# Fitting a nanobody to a single-stranded DNA-binding protein

A protein surface made of β-strands and loops poses a mixed chemical problem. This one, on a single-stranded DNA-binding protein from Lactobacillaceae, sets arginines and glutamates beside aromatic rings and exposed backbone. A binder must cover the greasy parts while leaving the polar groups with partners or access to water.

The target sequence: MINIVALTGRLTKDIELRYTANGSAVSSFTLAVNRQFTNRNGDREADFINCVIWRKAAENLAKYTHKGSLIGLDGRVQTRTYENSEGKRMYITEIVVNNFSLLEPKPKGQGDPDVTDNDLPF

The starting nanobody: QVQLQESGGGSVQAGGSLTLSCAASGYISSDYAIGWFRQAPGKENEGVAAIFLKNGRTTYADSVKGRFTISRDNAKDTVYLRMNSLKPEDTAIYYCASIDPSYPGIIVVDYWGQGTQVTVSS

The predicted pose of the binder on its target:
């Protein structure tokens, strides 16, 4: 069945990695997705979308982003349930991320190799 | 920030008993479980026992049922693993972990302890 989501938004906090018992990385995070239109007060509201990302993609997301990073992602909607401390059945709807892209430029000056001040002819 | 500290490991002859302790500092959601995992040399990490913080429900690996008992003290800051009728195959590094149970069929760990060695000689 068709189940696909594509979103562009900003991370609400730094990515924190957790690990399964078998060592696979996972992170649950929230993506702030601005709505297309302003509300009646003139403000542009955002949707805060629950996401989960696994394995190498999670490690890469944590490595290359920070709070406020603008990313694009694609994935699928998934639901899960659990009982909370009061015995109440909780329902979580989240986007399981397949791929993400960084949508902001690299900081200026990064990546220069070791440069020494040698005797130059000029 | 949560820290988990194991203690009580050591060497014992087959048929003997040991009790491991896991002292937790910091806040752990009552929706979580605390469990014990072990890793023998050359083997993958395996779950041993867990106790749910909300209701005290316990689970055990088949290999330890009837021999091991997991429990929690009245102050709710220490979890115990009492290991009876120990066998050489129980030799491993034992880790305490806090477990997020909201991922059905997957063991997601928030915090790991440092591990304590248990050695059972024939």
């Amino acid at each position: 069945m068709i189940n696909i989501v594509a979103l562009t938004g900003r991370l609400t906090k730094d990515i924190e990695l957790r690990y399964t018992a078998n060592g696979s990385a996972v992170s649950s995070f929230t993506l702030a997705v601005n709505r297309q239109f302003t509300n009646r007060n003139g403000d542009r509201e955002a949707d805060f979308i629950n996401c989960v990302i696994w394995r190498k993609a999670a490690e890469n997301l944590a490595k290359y982003t920070h709070k406020g990073s603008l990313i694009g992602l694609d994935g699928r909607v998934q639901t899960r349930t659990y009982e909370n401390s009061e015995g109440k059945r909780m329902y979580i709807t989240e986007i399981v991320v397949n791929n993400f892209s960084l949508l902001e430029p690299k900081p200026k000056g990064q990546g220069d190799p070791d440069v020494t001040d040698n005797d130059l002819p000029f | 920030q949560v820290q988990l500290q194991e203690s009580g490991g050591g060497s014992v002859q087959a048929g003997g008993s040991l009790t491991l302790s896991c002292a937790a500092s910091g806040y752990i959601s009552s929706d979580y479980a605390i469990g014990w995992f072990r890793q023998a040399p050359g083997k993958e990490n395996e779950g041993v026992a867990a106790i749910f913080l909300k209701n005290g429900r316990t689970t055990y690996a088949d290999s330890v049922k009837g021999r091991f008992t997991i429990s929690r003290d009245n102050a709710k800051d220490t979890v115990y693993l009492r290991m009876n009728s120990l066998k050489p195959e129980d030799t491993a590094i034992y880790y305490c972990a806090s477990i997020d149970p909201s991922y059905p069929g997957i063991i997601v760990v928030d915090y790991w302890g440092q591990g304590t060695q248990v050695t059972v000689s024939s």

Residues are numbered sequentially along each chain, without an antibody numbering scheme. Every structure and binding outcome here was computed from a model, and none was measured.

At the start, the nanobody's CDR3 loop made most of the contacts. It paired with the backbone of target Y19 and A21, lay against target W54 and R80, and offered two aspartates to target R18. CDR1 and CDR2 reached the turn around target S85.

## CDR3 along the strands

The first design, S30A/I107P, was predicted to bind more tightly than the starting nanobody. S30 had only grazed target S85, and alanine made no steady contact. Proline at 107 kept the backbone hydrogen bond and packing with target A21, against which binder V109 now also packed. Proline may have stiffened the loop, but neither mutation was tested alone. Both were carried forward.

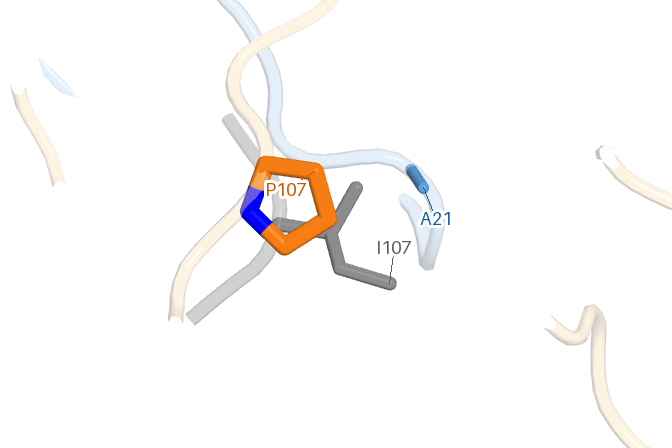
I107P beside target A21, with the old side chain in gray, the new one in orange and the target in blue. Only one of the repeated predictions is pictured each time, with dashes for its possible hydrogen bonds; some don't hold up in repeat predictions, and the text doesn't count them.

P101L/S102A scored below the best design so far and was dropped. P101 had merely brushed target Y82, whereas S102 packed against it and hydrogen-bonded to target R80 through both backbone and side chain. Alanine lacks the hydroxyl, but the variant could not be placed reliably, leaving the cause uncertain.

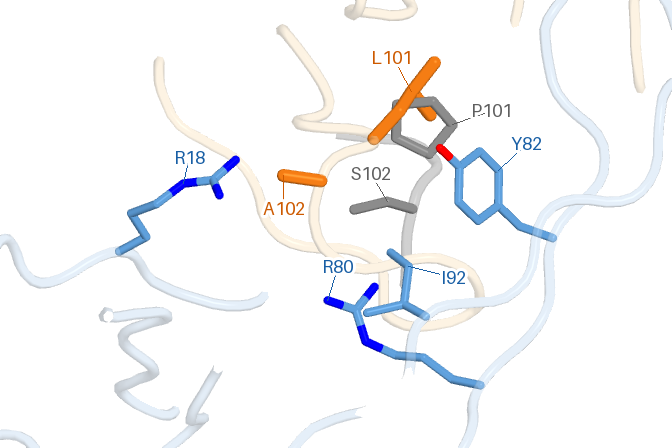
S102A and P101L laid onto the earlier design's pose, with target R18, R80, Y82 and I92.

With Y103D, predicted binding was far weaker. The tyrosine had hydrogen-bonded to target S28 and rested against target W54 and R80, whose flat groups suit an aromatic neighbor. The variant had no dependable pose, but a short, charged aspartate probably could not replace that packing.

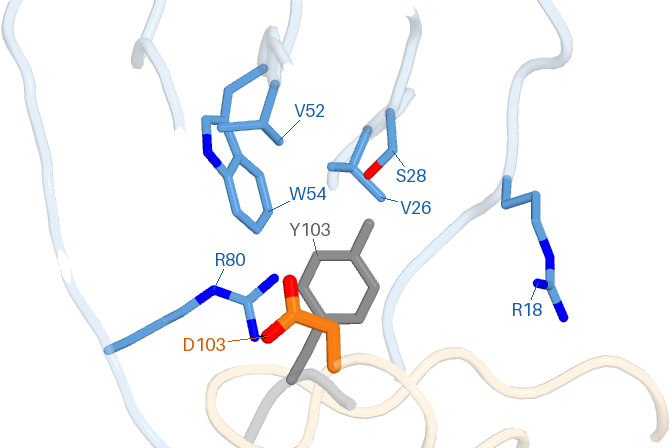
Y103D among target R18, V26, S28, V52, W54 and R80.

Y103N/D110Y was also computed to be strongly unfavorable. It removed the same ring, along with the salt bridge from binder D110 to target R18. No convincing complex emerged, and either loss could have contributed, so Y103 and D110 stayed.

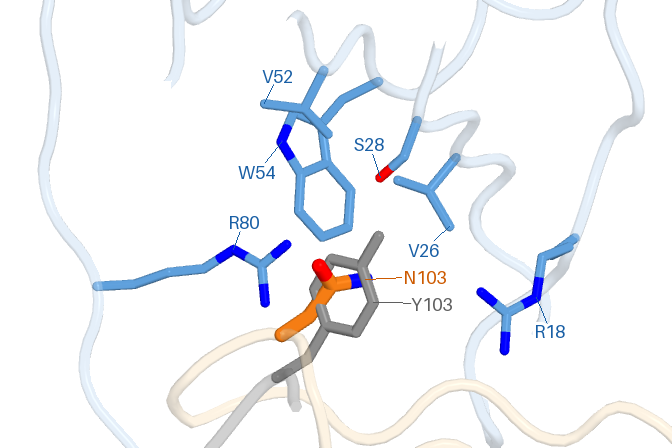
Y103N laid onto the earlier design's pose, near target S28, W54 and R80.

I106V was predicted to be beneficial and joined the best design so far. Valine packed against target T20 and W54 just as isoleucine had. The smaller branched side chain may have fitted more comfortably, though the unchanged contacts did not explain the gain.

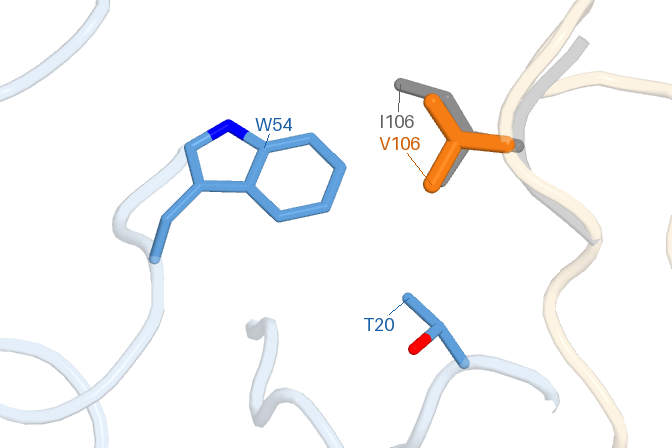
I106V with target T20 and W54.

## The arginines and their surroundings

S102K/D110E was predicted to bind much more weakly, and its position on the target was unresolved. Lysine put a positive charge where serine had hydrogen-bonded to target R80, inviting repulsion. Glutamate kept the charge that had paired with target R18 but lengthened its reach. The two effects could not be separated.

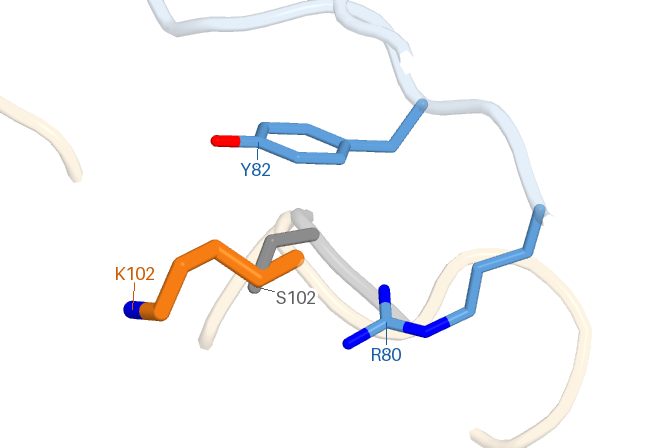
S102K with target R80 and Y82.

F52L/D110G scored far below the best design so far. In that design, F52 in CDR2 lay against target N84 and S85, while D110 paired with target R18. The variant gave up both the ring and the charge, and yielded no trustworthy pose.

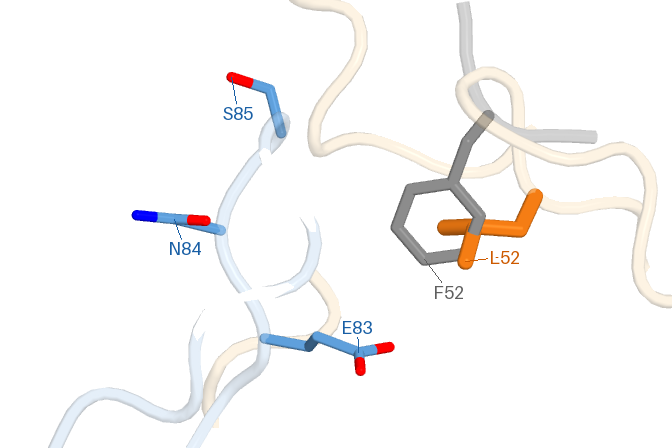
F52L beside target E83, N84 and S85.

Predicted binding was weaker with P101I/P107Q. Isoleucine packed against target Y82, which proline had only skimmed, and glutamine kept the backbone bond to target A21. Elsewhere, binder V108 gained contact with target V26, but binder F52 and K54 lost their packing on target N84, S85 and E86. Replacing both prolines may have shifted the nanobody at CDR2's expense.

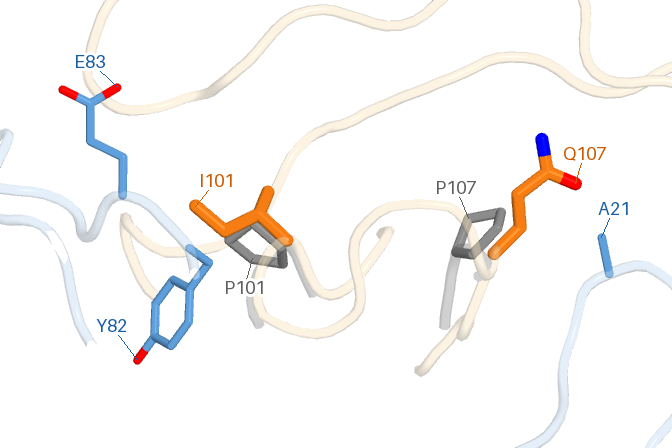
P107Q and P101I with target A21, Y82 and E83.

S102G/D110N was predicted to be roughly neutral and was not kept. Position 102 lost its hydrogen bonds to target R80, and target R18 lost both the D110 salt bridge and a hydrogen bond from binder Y32. Meanwhile, binder Y103 gained packing on target V26 and V52 and a hydrogen bond to target R80, which may have offset those losses.

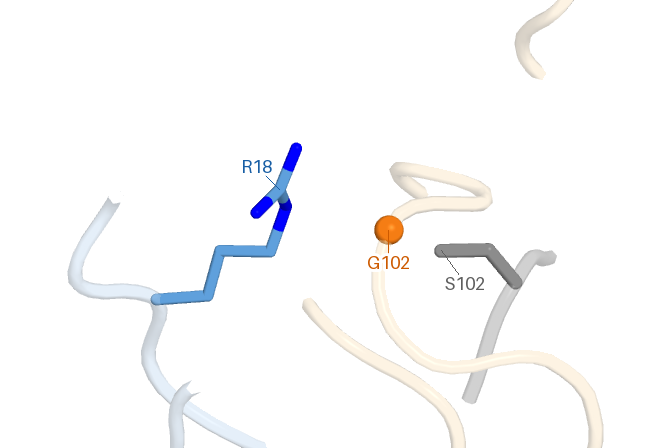
S102G near target R18, with the old binder laid onto the new pose.

## The aromatic patch and the acidic turn

N55G/Y103F scored above the best design so far, and both mutations were retained. Phenylalanine gave up the hydrogen bond to target S28 but still packed against target W54 and R80, suggesting that the ring mattered more than the hydroxyl. Glycine at 55 lost a bond to the backbone of target S85, while binder R57 gained one to the backbone of target E83. Glycine's flexibility may have let CDR2 resettle, but the credit could belong to either mutation.

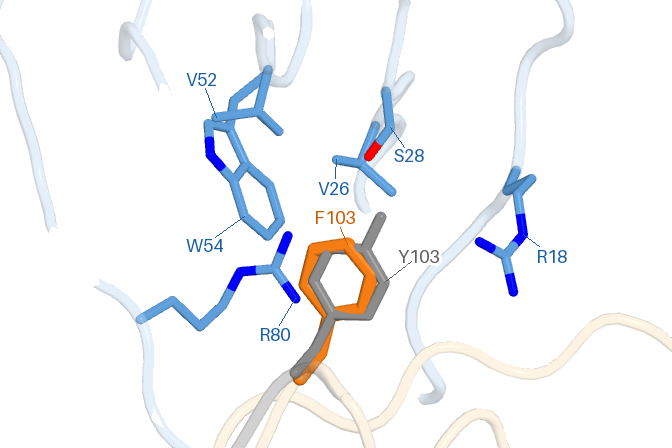
Y103F among target R18, V26, S28, V52, W54 and R80.

F52L/R57Y was predicted to be deleterious. R57 had formed a salt bridge with target E83, hydrogen-bonded to the backbone of target E83 and N84, and touched target G87. Tyrosine, which lacks arginine's charge and multiple donors, made no lasting contact. Neither did leucine, where F52 had covered target N84 and S85.

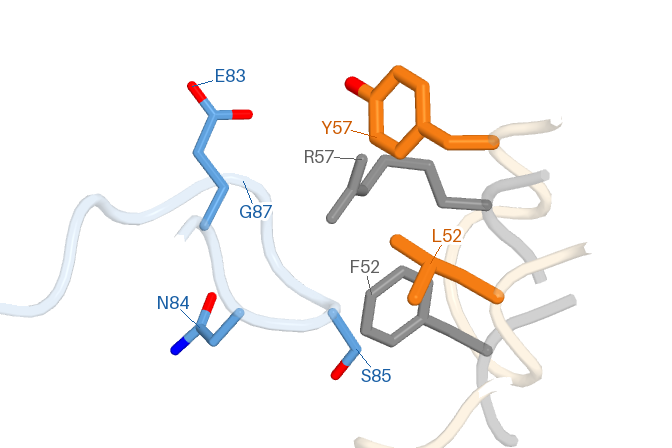
R57Y and F52L with target E83, N84, S85 and G87.

For F52D/D110L, predicted binding was far weaker, with no reliable placement on the target. Aspartate replaced a packing ring with a negative charge near the target's glutamates, and leucine could not form a salt bridge with target R18. Either mismatch might have been costly.

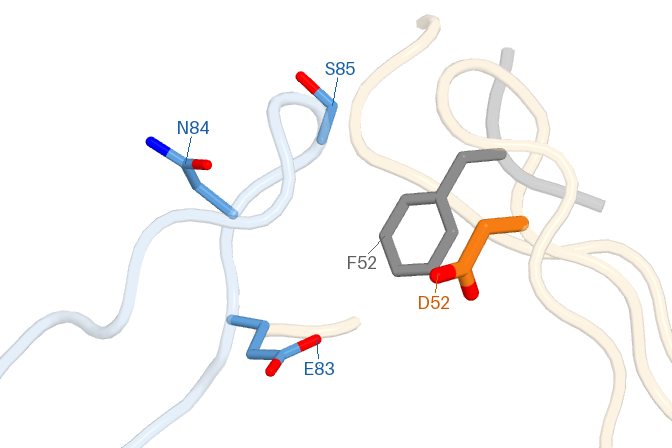
F52D beside target E83, N84 and S85.

Y32G/F52L was computed to be unfavorable, leaving the best design so far unchanged. Glycine removed the hydrogen bond from binder Y32 to target R18, and leucine made only glancing contact with the turn that F52 had packed against. New packing by binder K54 and V108 apparently did not compensate.

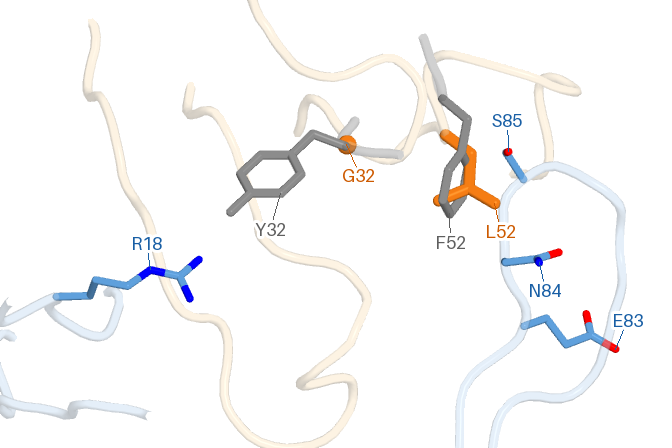
F52L and Y32G with target R18, E83, N84 and S85.

## The flanks of CDR3

P101F/P107M was predicted to bind more tightly and was carried forward. Phenylalanine only brushed target Y82, and methionine kept the backbone bond to target A21. Nearby, binder F103 gained packing on target V26 and binder P104 moved from target Y82 to R80, although binder N45 and F52 lost contacts. The contacts did not clearly explain the gain. Since P101I/P107Q had removed the same prolines, the choice of replacements or the intervening mutations probably mattered.

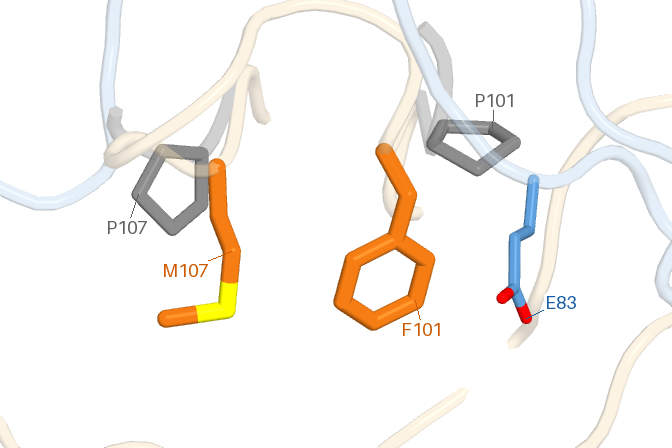
P107M and P101F, with target E83.

D110G alone was predicted to be strongly deleterious and was discarded. The salt bridge to target R18 disappeared, as did the packing of binder D100 on that arginine and of binder V109 on target A21. Aspartate may therefore have helped seat this stretch of CDR3. Charge was probably not the whole story, because the similarly shaped asparagine had been tolerated alongside S102G.

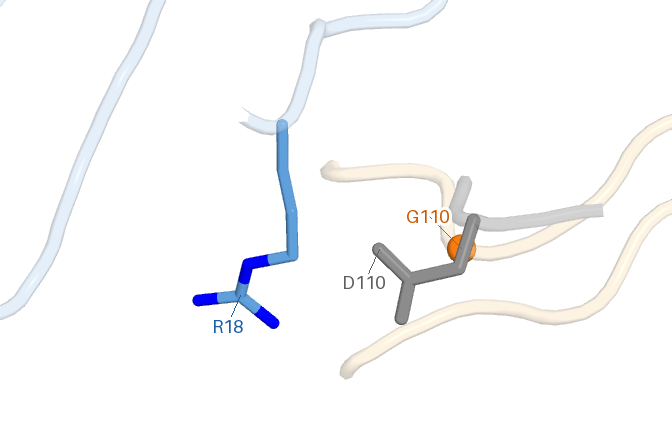
D110G beside target R18.

## The whole interface

The best design overall carried S30A/N55G/P101F/Y103F/I106V/I107M. It was predicted to bind far more tightly than the starting nanobody, with a confidently modeled interface.

Its sequence: QVQLQESGGGSVQAGGSLTLSCAASGYISADYAIGWFRQAPGKENEGVAAIFLKGGRTTYADSVKGRFTISRDNAKDTVYLRMNSLKPEDTAIYYCASIDFSFPGVMVVDYWGQGTQVTVSS

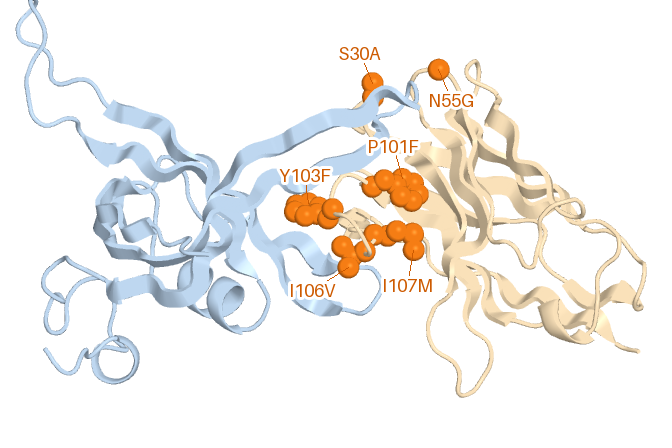
The final complex, with the target in pale blue, the binder in pale orange and side chains that differ from the start as orange spheres.

The predictions favored an aromatic ring at binder position 103 against target W54 and R80, with no need for a hydroxyl, and valine over isoleucine at 106 beside target T20. Around target R18, they favored keeping binder Y32, D100 and D110. Binder positions 107 and 109 held target A21 and Y19 through backbone hydrogen bonds, and the bond at 107 survived every side chain tried. A small serine at 102 suited target R80.

At the target's acidic turn, the favored arrangement was a ring at binder position 52 and positive charges at 54 and 57, facing target E86 and E83, although no mutation isolated those roles. The clearest things to avoid were aspartate at 103 and glycine at 110. Paired mutations also argued, less directly, against asparagine at 103, lysine at 102, larger residues at 110, and replacing F52 or R57.